The binder, an antibody Fv, covered a patch of Enterococcus acylphosphatase formed by two loops, one face of a helix and parts of the neighbouring strands. All structures and binding effects described here came from computation, and none was measured.

Target sequence: MKMHLNVTGRVQGVGFRYTTYQIAIEIGLTGTVKNEDDGSVTIEAVGTKEQLDEFLEKLNKPKNSFARVDHIQQYEDPSITDFKQFKVVY

Starting Fv: VH: EVQLVESGGGLVQPGGSLRLSCAASGFTFSSYPMTWVRQAPGKGLEWVSVIFRDGGTSYADSVKGRFTISRHNSKNTLFLQMNSLRAEDTAVYYCARMEDSFGMDVWGQGTTVTVSS VL: DIQMTQSPSSLSASVGDRVTITCRASQSVYNFLNWYQQKPGKAPKLLIFAASFLQTGAPSRFSGSGSGTDFTLTISSLQPEDFATYYCQQNGVNDQITFGQGTKLEIK

Here is the predicted structure of the unmutated complex.
């Protein structure tokens, strides 16, 4: 299953990409996480439905007290390439 | 090429006010949280304040109600308005950029504030 | 509030030594912990972020470990240019940013 996620809120400059990376590695996902110019974070994630459901649940509950997730827009995108690992993109 | 340059430090009497500026260059200033950190002579680092991309702010308890962090994104400038200054506010004041690494990855060279009669 | 306590407060070591500095938080900071190096008269430099990630441009002899409340900065083989004060720092727990008191490293 290949998912495109766009996360809005206070999610840049609060460690969110590295927190996302750690959650993804812990679950066993591959993909990318990237800061966007509009202040959102875009994630492309590849895994099973169960893995992606767990990932979404953890993303909504950031541990950093400065971070705030307001909304996660999500859709399945079969055009997402297969990744060998999960990477923070700059 | 990424640079932060503080200015506005000086000698001021207790109860006085001072405004610090931090000029940013070499990066998209409006995209980053910015912070102030101070260091009293011979002492360790003490966080002062942060301003996030969305304009949200937070302050150390020691400066709440007296200091105000702000930014002017189109001029690539960070500010710290310091009111009701006390002798314990004497320090070198650094501005720093907060990267998505949890850390302050770019620092200025500091500006000195001395609060003394 | 959260306290960050470093150990030791100062130490002396020889070039080539393995050096370990510890940082203890009064409550869990998860992995929101950074390490900085500061040389006299200079601004601090970020060395380690998110407990264990090496900052771009930092020497590979530096490493960080730990999570929760107990953290370690290790210098695998001390160099003369490593004379500095080292600070740990939690970022984003309890709406505060907190530095440790610092560890002064002197080279013999």
């Amino acid at each position: 299953m290949k998912m495109h996620l766009n996360v809005t809120g206070r999610v840049q400059g609060v460690g969110f990409r590295y927190t996302t990376y750690q959650i993804a590695i812990e679950i066993g996902l591959t993909g990318t996480v990237k800061n966007e110019d509009d202040g959102s974070v875009t994630i492309e994630a590849v895994g099973t439905k169960e893995q992606l459901d767990e990932f979404l649940e953890k993303l909504n509950k950031p541990k950093n007290s400065f971070a705030r997730v307001d909304h996660i827009q999500q859709y399945e995108d079969p055009s997402i390439t297969d990744f060998k690992q999960f990477k923070v993109v700059y | 090429e990424v640079q932060l340059v503080e200015s506005g430090g000086g000698l001021v009497q207790p109860g006085g006010s001072l405004r610090l500026s931090c000029a940013a260059s070499g990066f998209t200033f409006s995209s980053y949280p910015m912070t102030w950190v101070r260091q009293a002579p011979g002492k360790g680092l003490e966080w002062v304040s942060v301003i996030f991309r969305d304009g949200g702010t937070s302050y150390a308890d020691s400066v709440k109600g007296r200091f105000t962090i702000s930014r002017h994104n189109s001029k690539n400038t960070l500010f710290l308005q310091m009111n009701s200054l006390r002798a314990e506010d004497t320090a070198v004041y650094y501005c720093a950029r907060m990267e998505d690494s949890f850390g302050m990855d770019v620092w200025g060279q500091g500006t000195t504030v001395t609060v003394s009669s | 509030d959260i306290q960050m306590t470093q150990s030791p407060s100062s130490l002396s070591a020889s070039v080539g030594d393995r050096v370990t500095i510890t940082c203890r938080a009064s409550q869990s900071v998860y992995n929101f912990l950074n390490w900085y190096q500061q040389k006299p008269g200079k601004a601090p430099k970020l060395l380690i972020f998110a407990a264990s990630f090496l900052q771009t441009g930092a020497p590979s002899r530096f490493s960080g470990s730990g999570s929760g409340t107990d953290f370690t900065l290790t210098i695998s083989s001390l160099q003369p240019e490593d004379f500095a004060t080292y600070y740990c720092q939690q970022n984003g727990v309890n709406d505060q940013i907190t530095f440790g008191q610092g560890t002064k490293l002197e080279i013999k």

Binder residues carry HC (heavy chain) or LC (light chain), and unprefixed residues belong to the target. Numbering is sequential along each chain and follows no antibody scheme.

At the start, HC F52 in CDR-H2 lay against R10, V14 and F66, while HC D54 formed salt bridges with R10 and R68. CDR-H3 met the G13–G15 loop and R17, and the light chain covered the helix around Y18 and the K63–F66 loop. Each design was made from the incumbent, the best design so far.

Design 1 combined HC F52→S, HC G56→R, LC G92→Y and LC D95→L. Of the two, incumbent and variant, the better predicted binder was by far the incumbent. The variant could not be placed reliably, so its contacts were unknown. Removing the HC F52 ring, bringing an arginine near R10 and altering LC G92 and LC D95, both hydrogen-bonded to S65, were all plausible costs.

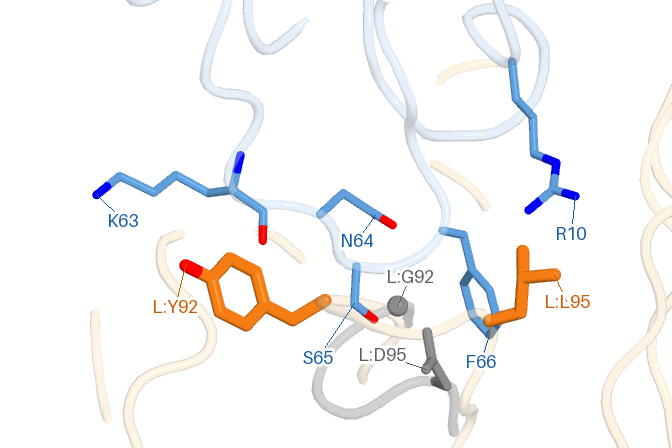
LC G92→Y and LC D95→L near S65 and F66, with the variant overlaid on the earlier pose (old side chains gray, new ones orange, target residues blue). Throughout, dashed lines are the polar contacts of just the one model drawn; a bond that most other predictions lack is treated as absent in the text.

With HC F102→M, design 2 was predicted to hold the target more firmly, and became the incumbent. This CDR-H3 phenylalanine had rested on V14 and G15; methionine kept V14 and reached F66, while HC D100 gained a backbone hydrogen bond with V14. A flexible hydrophobic chain probably fitted between the two target loops better than a rigid ring.

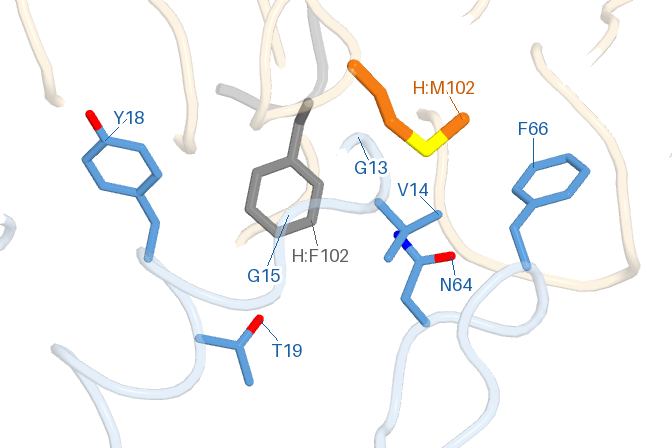
HC F102→M among V14, G15 and F66.

When design 3 introduced LC V93→Q, LC D95→N and LC Q96→K, modelled binding held about steady, and the incumbent stayed. In CDR-L3, LC N95 kept the backbone hydrogen bond to S65 and traded the side-chain one for packing on S65 and F66. The other two positions only grazed that loop, before and after.

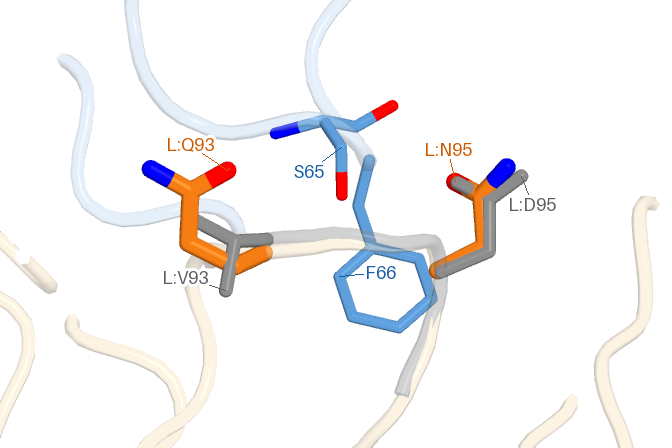
LC D95→N and LC V93→Q beside S65 and F66.

After HC F52→L, LC N91→G and LC D95→T, the predicted affinity of design 4 stood far below the incumbent's. Leucine kept R10 and F66 but no longer reached V14. HC D54 lost its salt bridge with R68, and HC R53 and HC D100 lost hydrogen bonds to D37 and V14, respectively. Both light-chain positions kept their backbone bonds, which suggested, without proving, that the damage centred on CDR-H2.

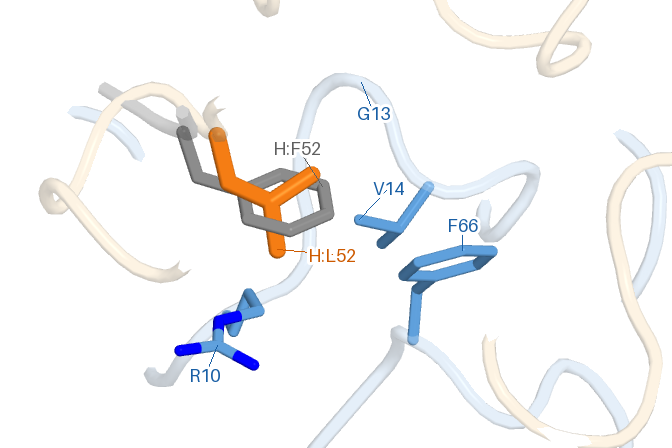
HC F52→L with R10, V14 and F66.

Design 5 carried HC S101→L, LC N31→D and LC N91→V. Between it and the incumbent, the better computed binder was the variant, which took over. Leucine offered Y18 more nonpolar surface than serine had, and LC D31 in CDR-L1 hydrogen-bonded to Q22, which the incumbent's asparagine had only brushed. LC V91 gave up a backbone bond to N64, and HC D100 lost bonds to G13 and N35. A better fit on the helix may have outweighed those losses, though no mutation was isolated.

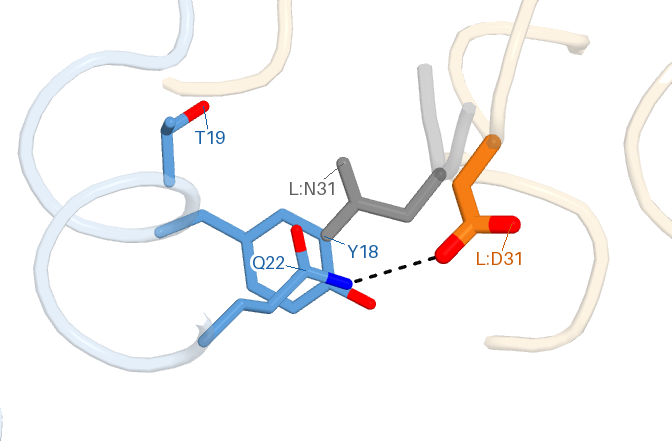
LC N31→D facing Y18, T19 and Q22.

With HC L101→Y, HC M102→R, LC D31→E and LC V91→W, design 6 was expected to grip the target far less firmly. HC R102 lost methionine's packing, by then on V14 and N64, and the bulky LC W91 met V14 instead. The longer LC E31 lost the Q22 bond, while HC Y101 stayed on Y18. A charge at the largely nonpolar site beside V14 was one likely cost.

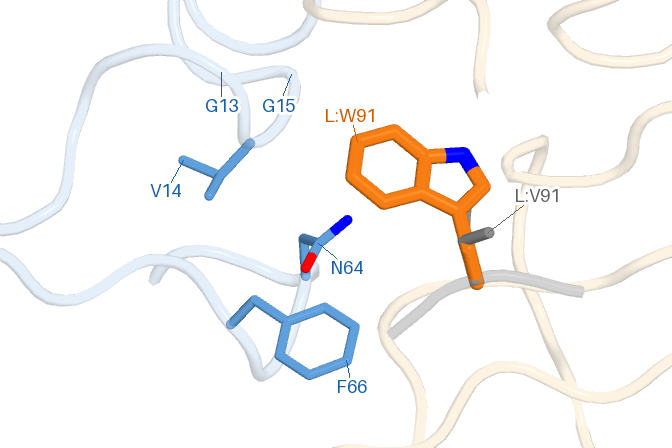
LC V91→W near V14, N64 and F66.

Introducing HC F52→Y, HC L101→F, LC F53→W and LC G92→W in design 7 gave much looser predicted binding. Every enlarged residue kept its partners, and LC W92 added packing on K63 and N64. However, LC Y30 left K63 and LC D95 lost a hydrogen bond to S65. Tryptophan in place of glycine may have crowded this loop, but the contacts did not explain so large a drop.

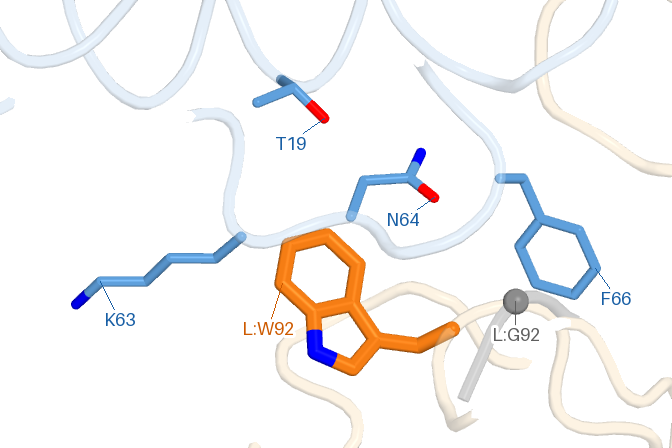
LC G92→W by K63, N64 and F66, with the old binder superimposed on the new pose.

Computed affinity after HC R53→I, HC L101→Y, HC M102→F and LC V91→P, in design 8, fell well below the incumbent's. HC I53 exchanged hydrogen bonds to Q12 and the D37 backbone for packing on Q12, and HC F102 made no lasting contact where methionine had met V14 and N64. New hydrogen bonds from HC Y101 to the Y18 backbone and from the LC P91 backbone to N64 evidently did not compensate.

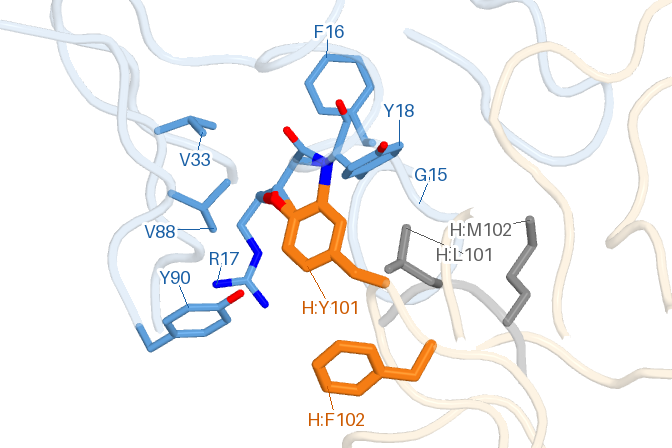
HC L101→Y and HC M102→F with G15, R17 and Y18.

Design 9 brought LC F53→N, LC D95→N and LC Q96→K. Of variant and incumbent, neither was clearly the better predicted binder, so the incumbent remained. LC N53 in CDR-L2 nearly lost touch with Y18, LC N95 kept its backbone bond to S65 and leaned on F66, and LC K96 stayed peripheral. Neither the ring nor the acid seemed essential.

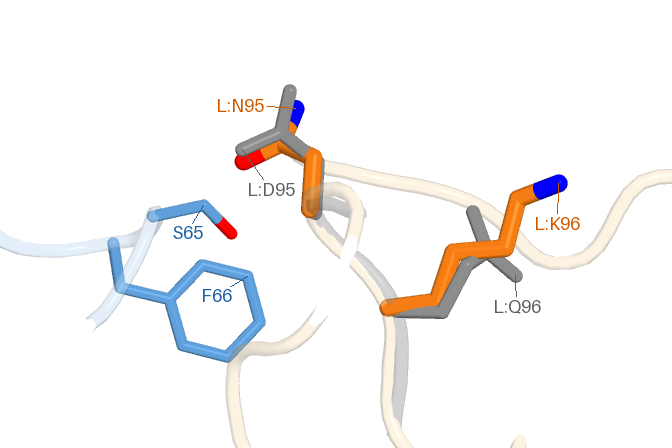
LC D95→N and LC Q96→K next to S65 and F66.

With LC Q96→K alone, design 10 held the target about as firmly in the model, and was not kept. Glutamine and lysine both merely skimmed F66, so the added charge apparently found no partner.

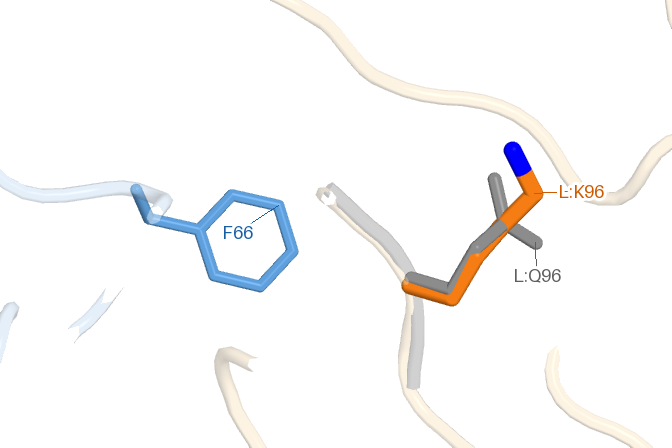
LC Q96→K beside F66.

When design 11 introduced HC D100→Y, HC L101→N and LC V93→N, far looser binding was predicted. Tyrosine lay against R17, Y18 and Y90, but gave up aspartate's salt bridge with R17 and backbone bond with G15. The polar HC N101 scarcely reached Y18, and LC N93 remained marginal. Losing charge pairing and hydrophobic cover together in CDR-H3 was the likeliest cause.

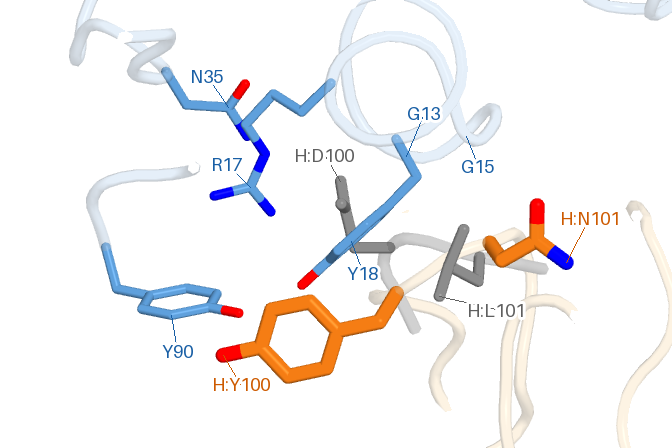
HC D100→Y and HC L101→N among G15, R17, Y18 and Y90.

After HC D54→E, HC L101→Y, LC F32→I and LC Q96→Y, the expected affinity of design 12 lay far beneath the incumbent's. Glutamate kept the charge yet lost the salt bridges with R10 and R68, while the other positions kept their contacts with Y18, N64 and, faintly, F66. The arginines may require aspartate's shorter reach, although the accompanying mutations could have contributed.

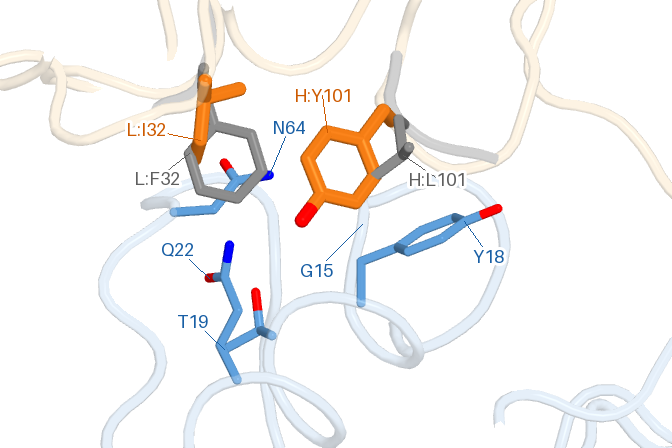
HC L101→Y and LC F32→I near Y18, T19 and N64.

Design 13 combined LC F32→A, LC N94→V and LC I97→F. Of the pair, the incumbent was much the better modelled binder. Alanine lost the ring's packing on N64, LC V94 only grazed the loop, and LC F97 met F66 as isoleucine had. A gap beside N64 or excess bulk against F66 could have been responsible.

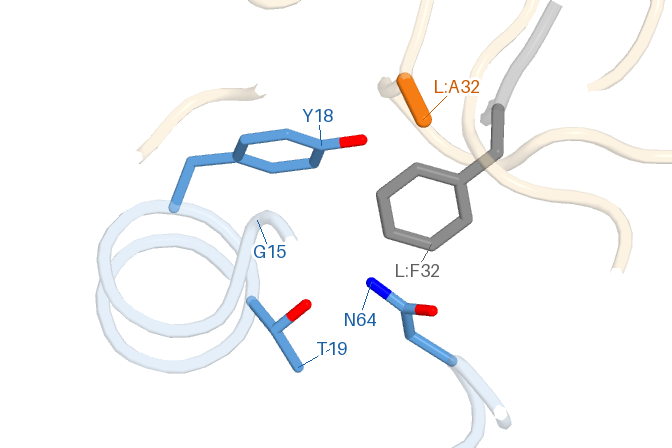
LC F32→A with Y18, T19 and N64.

With LC V93→Q alone, design 14 was predicted to hold on about as firmly as the incumbent, which stayed. Valine had barely reached S65, whereas glutamine hydrogen-bonded to the K63 backbone. A bond at the rim may have gained little because it replaced bonds to water.

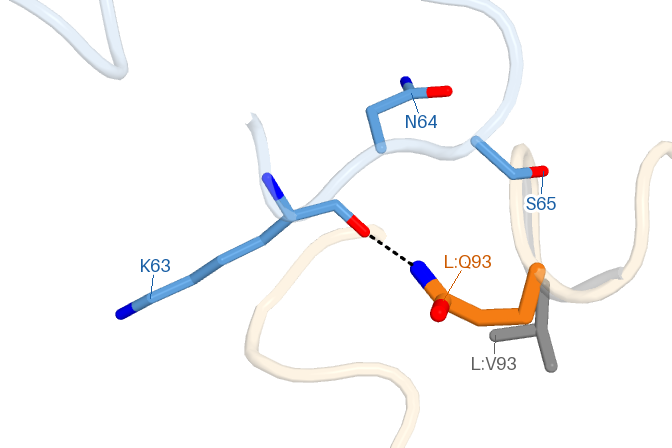
LC V93→Q alongside K63, N64 and S65.

Introducing HC F29→I, HC R53→I, LC V93→Q and LC Q96→K in design 15 gave tighter predicted binding and a new incumbent. HC I53 rested on Q12, replacing arginine's hydrogen bonds to Q12 and D37 and its contact with G39. HC position 29, in CDR-H1, had no stable target contact in either form. The light-chain mutations touched the target only lightly and had each been neutral alone. That pointed to the heavy-chain pair, perhaps through loop shape or less positive charge near the target's arginines, but the contacts did not settle it.

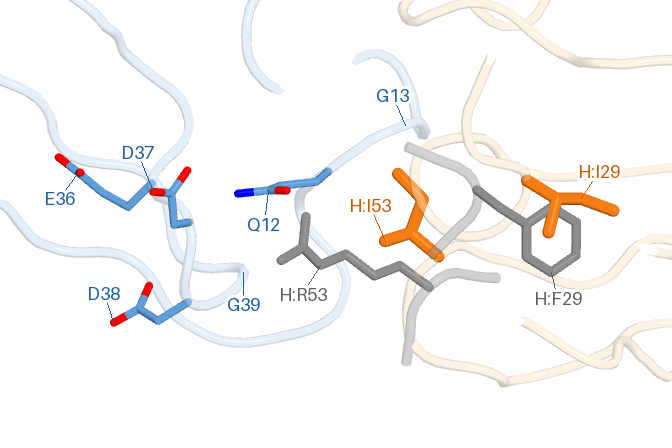
HC R53→I and HC F29→I with Q12, D37 and G39.

Predicted affinity after the reversion LC Q93→V, in design 16, stood about level with the incumbent's, so glutamine was retained. Faint contacts with K63, N64 and S65 shrank to a faint one with S65, again suggesting that this position contributed little.

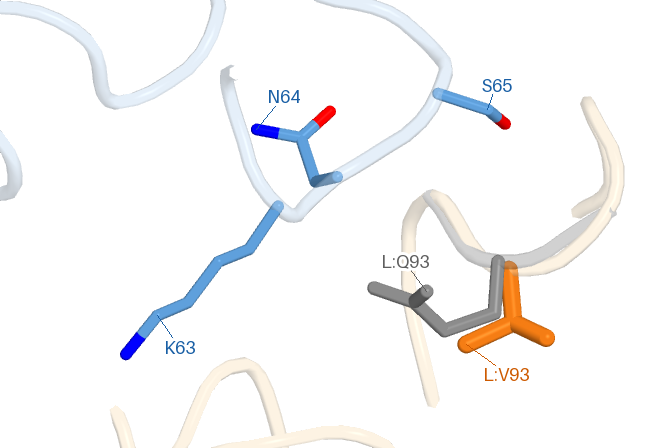
LC Q93→V near K63, N64 and S65.

Design 17 carried HC I53→L, HC D100→N, HC L101→Y and LC I97→V. Between it and the incumbent, the computed advantage went to the incumbent by a wide margin. HC N100, similar in shape to aspartate but uncharged, lost both the R17 salt bridge and the G15 backbone bond. HC L53 drew back from Q12, while the other two positions still met Y18 and F66. As in design 11, the missing carboxylate was the leading suspect.

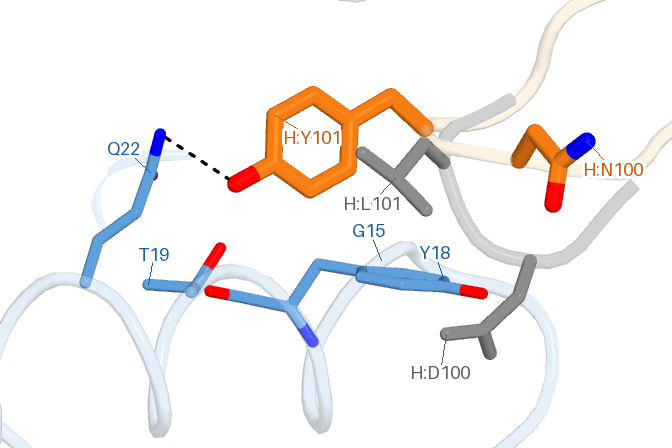
HC D100→N and HC L101→Y by G15 and Y18, with the old binder superimposed on the new pose.

The best overall was design 15, predicted to bind far better than the start. It carried HC F29→I, HC R53→I, HC S101→L, HC F102→M, LC N31→D, LC N91→V, LC V93→Q and LC Q96→K, and its interface was modelled with confidence.

Final Fv: VH: EVQLVESGGGLVQPGGSLRLSCAASGFTISSYPMTWVRQAPGKGLEWVSVIFIDGGTSYADSVKGRFTISRHNSKNTLFLQMNSLRAEDTAVYYCARMEDLMGMDVWGQGTTVTVSS VL: DIQMTQSPSSLSASVGDRVTITCRASQSVYDFLNWYQQKPGKAPKLLIFAASFLQTGAPSRFSGSGSGTDFTLTISSLQPEDFATYYCQQVGQNDKITFGQGTKLEIK

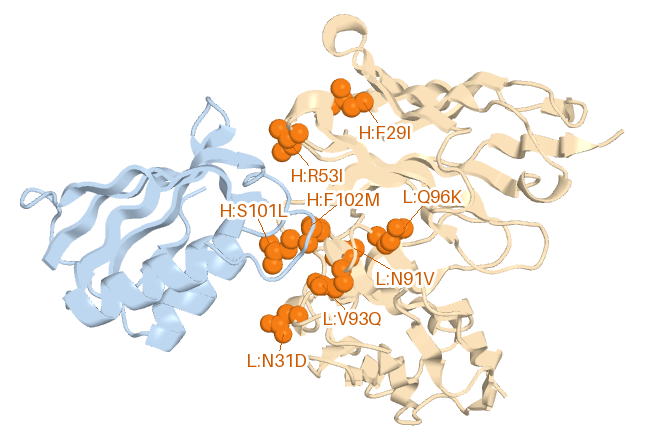
The final complex, with the target pale blue, the binder pale orange and side chains that differ from the start as orange spheres.

Against this target, the predictions favored aspartates facing the arginines: HC D54 for R10 and R68, and HC D100 for R17. Around these they favored nonpolar packing, with aromatic HC F52 over R10, V14 and F66, flexible HC M102 on V14, HC L101 on Y18, HC I53 on Q12, LC F32 on N64 and LC I97 on F66. LC D31 bonded to the helix, and the CDR-L3 backbone around LC G92 held S65. Only HC M102 was shown to help on its own; the other preferences were inferred from combined mutations.

LC positions 53, 93, 95 and 96 tolerated polar replacements. The predictions disfavored designs that removed or lengthened a heavy-chain aspartate facing the arginines, replaced HC F52, shrank LC F32, put arginine at HC position 102, or placed large rings at HC position 101 or LC positions 91 and 92.